Q: The target is a diguanylate cyclase from Acinetobacter: MEFYTKIPCGIPEHTLNEYHRQTFENLAHTDSLTGLNNRRCFEYLVQQLSQKNLNQPVPISLLVFDVDHFKQINDRYGHDVGDQVLQMIAQATRNEMRRHDVLARYGGEEFIACLTETSLDDALKIAERLRHKIENIMVNLEHGHRLDFTVSIGAAILESSETDLMALIKQADIALYQAKANGRN

The starting design is a 68-residue minibinder: MNTLFLVLANIKKDGKNYLIIFAVLVDSDGNIIDKFELAREEYDDDDDDIEEKIKKLFKKARKILKKQ

In silico complex, binder last:
Amino acid sequence: MEFYTKIPCGIPEHTLNEYHRQTFENLAHTDSLTGLNNRRCFEYLVQQLSQKNLNQPVPISLLVFDVDHFKQINDRYGHDVGDQVLQMIAQATRNEMRRHDVLARYGGEEFIACLTETSLDDALKIAERLRHKIENIMVNLEHGHRLDFTVSIGAAILESSETDLMALIKQADIALYQAKANGRN
Amino acid sequence: MNTLFLVLANIKKDGKNYLIIFAVLVDSDGNIIDKFELAREEYDDDDDDIEEKIKKLFKKARKILKKQ
Repeated sequence: MEFYTKIPCGIPEHTLNEYHRQTFENLAHTDSLTGLNNRRCFEYLVQQLSQKNLNQPVPISLLVFDVDHFKQINDRYGHDVGDQVLQMIAQATRNEMRRHDVLARYGGEEFIACLTETSLDDALKIAERLRHKIENIMVNLEHGHRLDFTVSIGAAILESSETDLMALIKQADIALYQAKANGRN
Repeated sequence: MNTLFLVLANIKKDGKNYLIIFAVLVDSDGNIIDKFELAREEYDDDDDDIEEKIKKLFKKARKILKKQ
């Protein structure tokens, strides 16, 4: 990246170092395939929300979702198709999120959203809308073939300001793994 | 079509921590039609075995769901 341009005159050296550090952290905070927050950035932002929630508690919901049979998609159609699937999920999910919600690619095929000021009722409306939207995505493949796919969605809710939001993330991830063992949509 | 979600709740009540699994039935618009507690487990903040507690919760939840 060409961010080694000359800094305008008059900027203090302390400000200059902060500017360069922020630029590097921004590059390290996004997933290059999807443009979403990466795991590191998500955990940082959620930690900030957790500290804020201790002072002014609001309901926070998590949605964790994973691409059903993603390995099979890659094995059958190649990693380029798998990458396209991830990109389409990222776009569909981003379109369902508000500005204050934190969305990330948390693993290779795993996505997570932290929905601030969001009750369980509203989180499940978002989850069902997202599940349905993804279920209806069609990927056009070579030779006129098409691919559809689904996600499995787990939800978790923080009912108390005294609970560590990072612990809730781990609990939600474990819950998704347990739900996925049954092959549910 | 109605969708059934399994929801994990982390609740603190009377100084004790609980992990609770609910079954939540939603309609095609995402409105909650019904909500049932399937299982719960008490845990301590210093409990090193939280993953096993969650596995136990889902095992209990699956047994109840199969009886329907």

How does it sit?

A: Its first strand pairs with the target's strand at A155 and I157. Binder F5, V7, V24, V26 and I32 gather around target L124, while the binder's helix lies against target Q171, I174, A175 and Q178. Throughout, residues numbered 120 and above are the target's, and lower numbers are the binder's. Every structure and outcome here comes from computer prediction, not experiment.

Q: The first trial makes F5M, I11L and L19R. What happens?

A: They are predicted to be very damaging, leaving no reliable pose. F5 lay against L124, A127 and E128, I11 against E159, and L19 grazed Q171. Flexible methionine may replace the ring poorly, but any of the edits could be responsible.

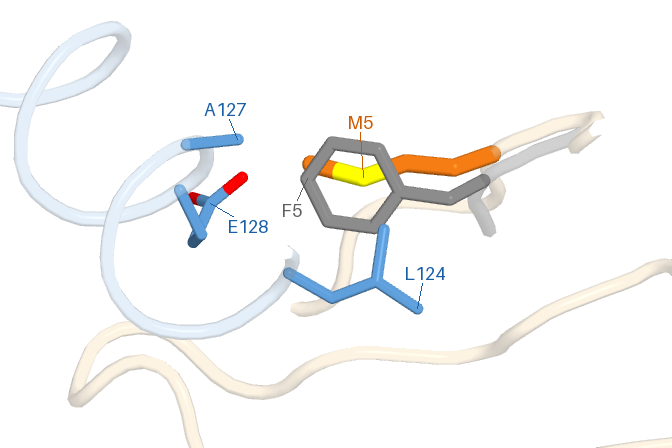
F5M near target L124, A127 and E128, with the old side chain gray, the new one orange and target residues blue. Each close-up shows one of several predicted models, with close polar atoms joined by dashes; the text follows the consensus of the predictions, so the two can differ.

Q: What about F5Y, F22Y and S28P?

A: This set outperforms the start in silico and becomes the template, the design that further edits build on. Y5 keeps the ring's contacts, reaches I153 and hydrogen-bonds to E128, plausibly suiting a greasy patch with an acidic edge. P28's backbone hydrogen-bonds to H132, while Y22 makes no lasting contact. The credit can't be divided.

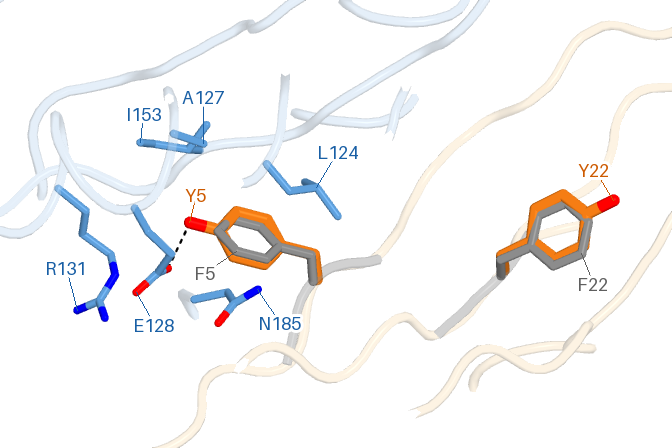
F5Y and F22Y, with target L124, A127, E128 and I153.

Q: Next, G30K with F58Y?

A: The pair is predicted to impair binding severely, and no dependable pose remains. Loop residue G30 skimmed D121, L124, K125 and E128, while F58 rested on A175, Q178 and A179. Either larger side chain might crowd the target.

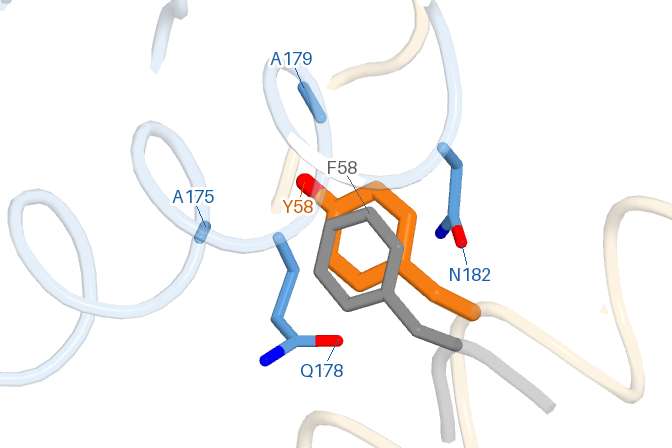
F58Y beside target A175, Q178 and A179.

Q: And T3R with K63E?

A: They are predicted to be helpful, and both enter the template. T3 hydrogen-bonded to R131. The longer R3 forms a salt bridge with E128 and hydrogen-bonds to N185's backbone, though it lies against the like-charged R131. E63 has no steady partner, so R3 is the likelier contributor.

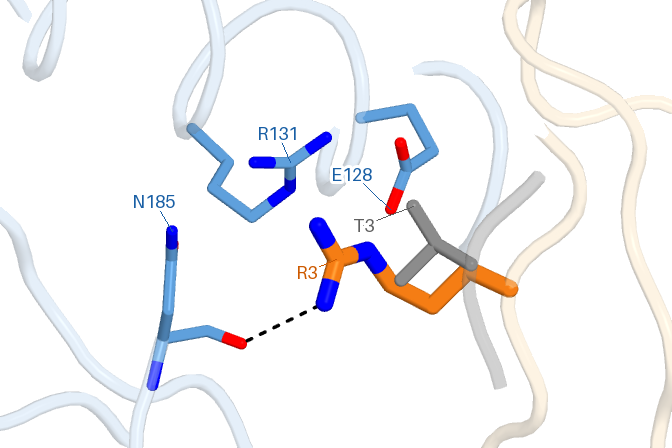
T3R with target E128, R131 and N185.

Q: How do L8F, K12R and I50K fare?

A: They are predicted to be harmless but bring no gain, so the template stays. F8 retains the strand pairing, which needs only backbone atoms, and trades A175 for A156. R12 touches S160 but loses K12's hydrogen bond there and its contact with E162. Position 50 remains peripheral.

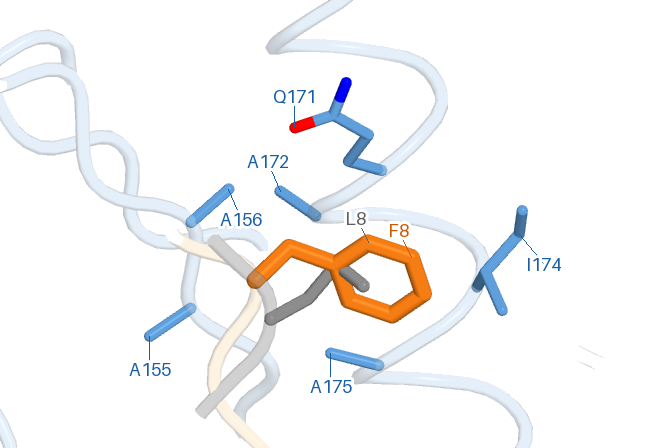
L8F among target A155, A156, Q171 and A175.

Q: What of V26W and K55L?

A: The design underperforms badly in silico, with no trustworthy pose. V26 sat against L124 and E128, where tryptophan may be too bulky. The helix also loses K55, which touched Q178, so the cause is uncertain.

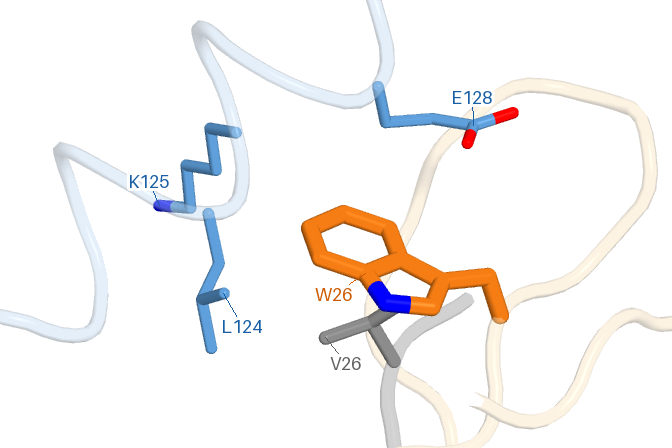
V26W near target L124, K125 and E128.

Q: And V7A with E51K?

A: These are predicted to be highly damaging, and the model cannot place the binder reliably. V7 nestled among L120, A155 and I157, where alanine could leave a hydrophobic gap. E51K also reverses a charge beside I174.

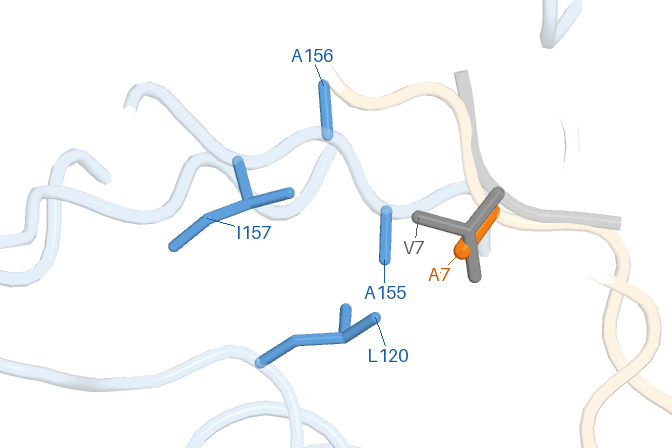
V7A among target L120, A155 and I157.

Q: What follows from R3E and Y5T?

A: Binding is predicted to be greatly impaired, with no settled pose. R3 and Y5 both engaged E128. Glutamate may repel that acid, and threonine lacks a ring to cover L124 and A127.

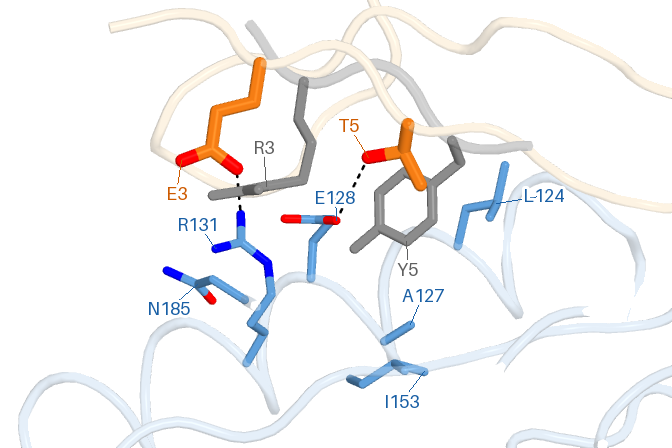
R3E and Y5T, with target L124, A127, E128 and R131.

Q: How about A9N and G30H?

A: They are predicted to be very harmful, yielding no credible pose. A9 fitted against I157 and E159, and G30 lay close to the helix bearing L124. Both replacements of G30 accompany a collapse, hinting at little room, though neither comes alone.

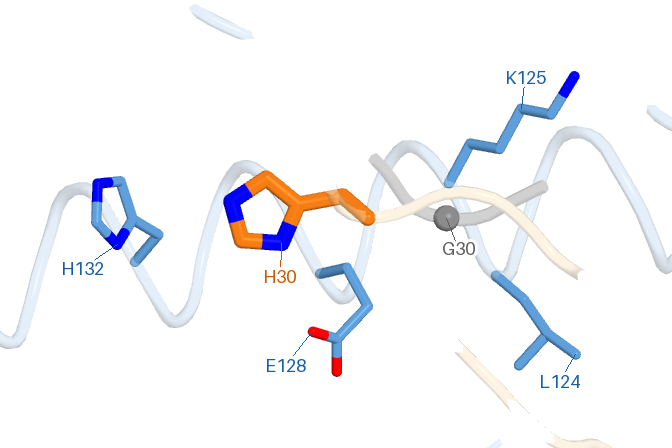
G30H near target L124, K125 and E128.

Q: Then Y5H, Y43W and F58Y?

A: This combination underperforms the template in silico. H5 still hydrogen-bonds to E128 but leaves L124 and A127, and R3's salt bridge goes. W43 loses Y43's hydrogen bond to Q171. Y58 keeps F58's contacts, suggesting that it alone doesn't explain the earlier collapse with G30K.

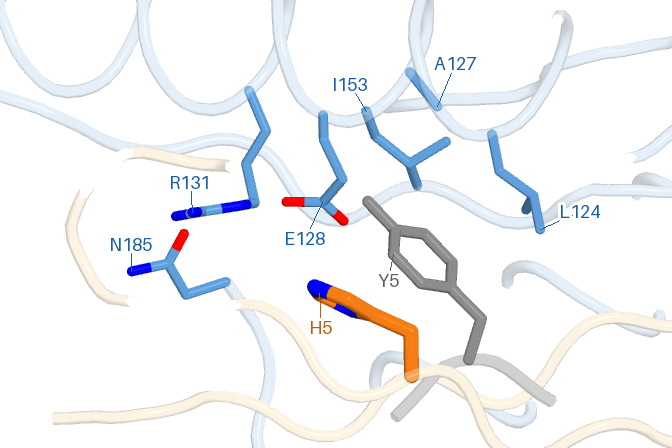
Y5H with target L124, A127 and E128.

Q: What do R3K and Y5F do?

A: Together they are predicted to be severely damaging, and the pose becomes unreliable. Phenylalanine lacks the hydroxyl for bonding to E128, and lysine offers fewer hydrogen-bond donors than arginine. Yet the start holds a pose with F5, so the old contacts don't fully explain this.

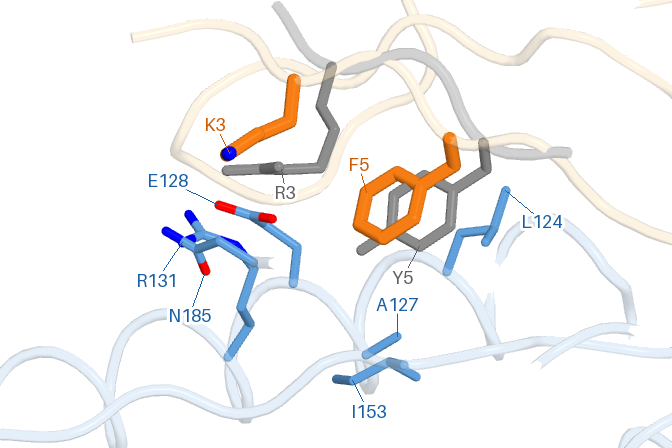
Y5F and R3K, with target E128, R131 and N185.

Q: And N10A with F58S?

A: The pair is predicted to be advantageous and is carried forward. A10 keeps its backbone bonds to I157 and E159, giving up a hydrogen bond to Q171 while touching L168. S58 trades A175 and Q178 for I174. The pose shifts, perhaps because the smaller side chains let the binder settle differently.

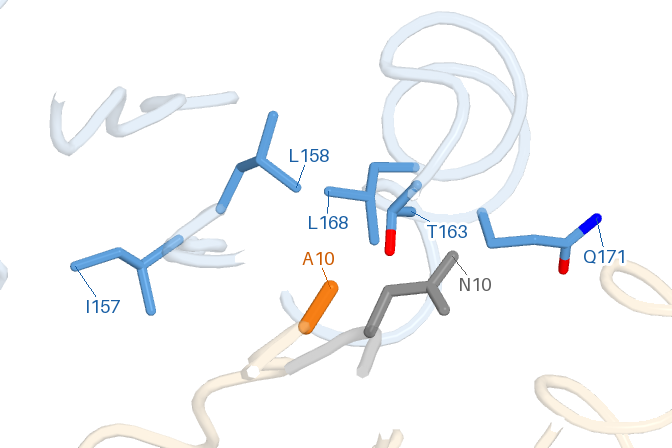
N10A near target I157, T163, L168 and Q171.

Q: What about A10H and I54V?

A: They are predicted to improve binding and join the template. H10 restores a hydrogen bond to Q171, and V54 touches I174 and A175 as well as Q171. The pose shifts again, with L6 extending the strand pairing at A155, although R3 loses its salt bridge. Either edit could drive the gain.

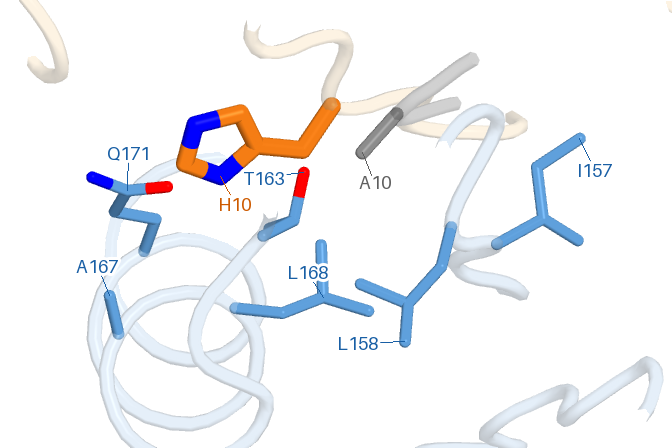
A10H near target I157, T163 and Q171.

Q: How are M1S, I11K and I32T received?

A: They are predicted to be tolerated, with no advantage, and aren't kept. Position 1 stays free of steady contacts, and K11 touches E159 as I11 did. T32 exchanges contacts with L120, D121 and L124 for a hydrogen bond to D121. H10's bond to Q171 disappears.

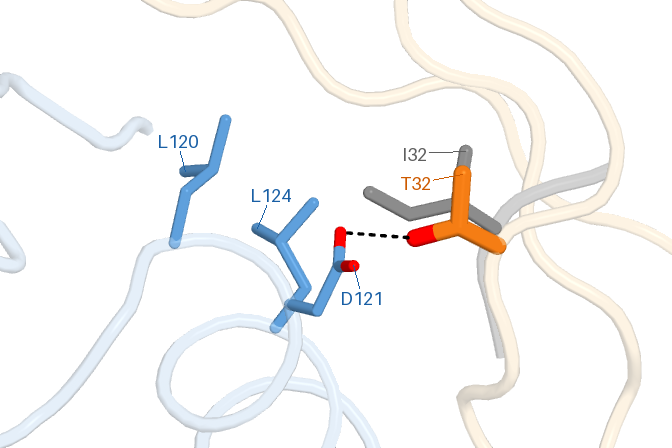
I32T beside target L120, D121 and L124.

Q: And H10A with I32T?

A: This design underperforms by a wide margin in silico. A10 keeps its backbone bonds but loses T163 and Q171, and L6 no longer pairs with A155. Since I32T was tolerated before, H10A is the stronger suspect. Alanine served in an earlier template, so histidine's value probably depends on the pose and its neighbors.

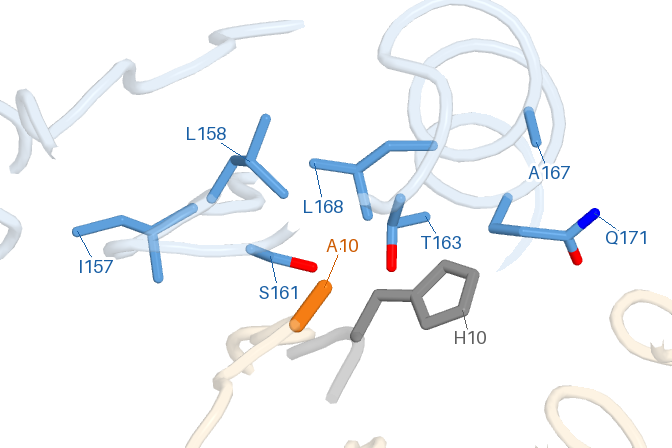
H10A near target I157, T163 and Q171.

Q: What about I11K with S58F?

A: They are predicted to be harmful. K11 still touches E159. F58 rests on A175 and Q178 but forfeits S58's hydrogen bonds to the backbone of A175 and A179, and L6's pairing is lost. With I11K tolerated earlier, the ring probably fits this pose less well than serine.

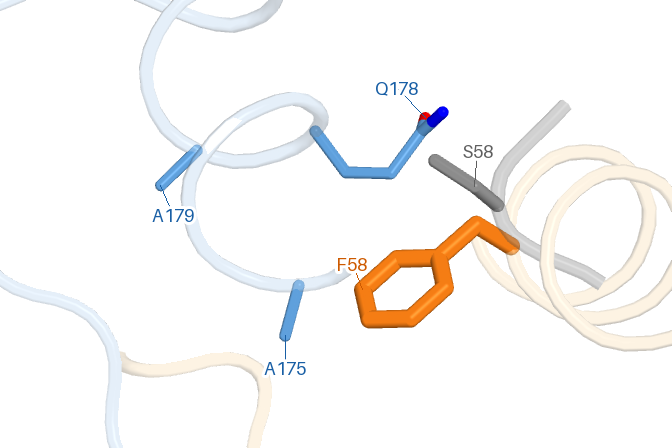
S58F beside target A175, Q178 and A179.

Q: Which design is best overall?

A: The template that took on A10H and I54V: MNRLYLVLAHIKKDGKNYLIIYAVLVDPDGNIIDKFELAREEYDDDDDDIEEKVKKLSKKAREILKKQ

It carries T3R, F5Y, N10H, F22Y, S28P, I54V, F58S and K63E. It far outperforms the start in silico, and its interface is predicted with confidence.

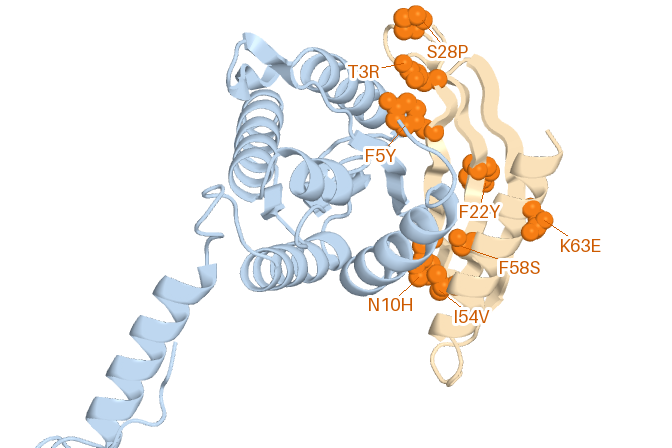
The final complex, with the target pale blue, the binder pale orange and side chains that differ from the start as orange spheres.

Q: So what does this target want?

A: The predictions favor a strand whose backbone, at L6, L8 and H10, pairs with target A155, I157 and E159. Beside it, they favor compact hydrophobic side chains at binder positions 7, 24 and 26, against target L120 and L124. Tyrosine at 5 both covers L124 and A127 and bonds to E128, with arginine preferred nearby at 3. Target Q171 takes hydrogen bonds from H10 and Y43, and the helix around A175 suits small residues such as V54 and S58.

Because the edits come in groups, the warnings are inferences. The predictions lean against bulk at 9, 26 and 30, shrinking V7, replacing R3 or Y5, and, in the final pose, alanine at 10 or phenylalanine at 58.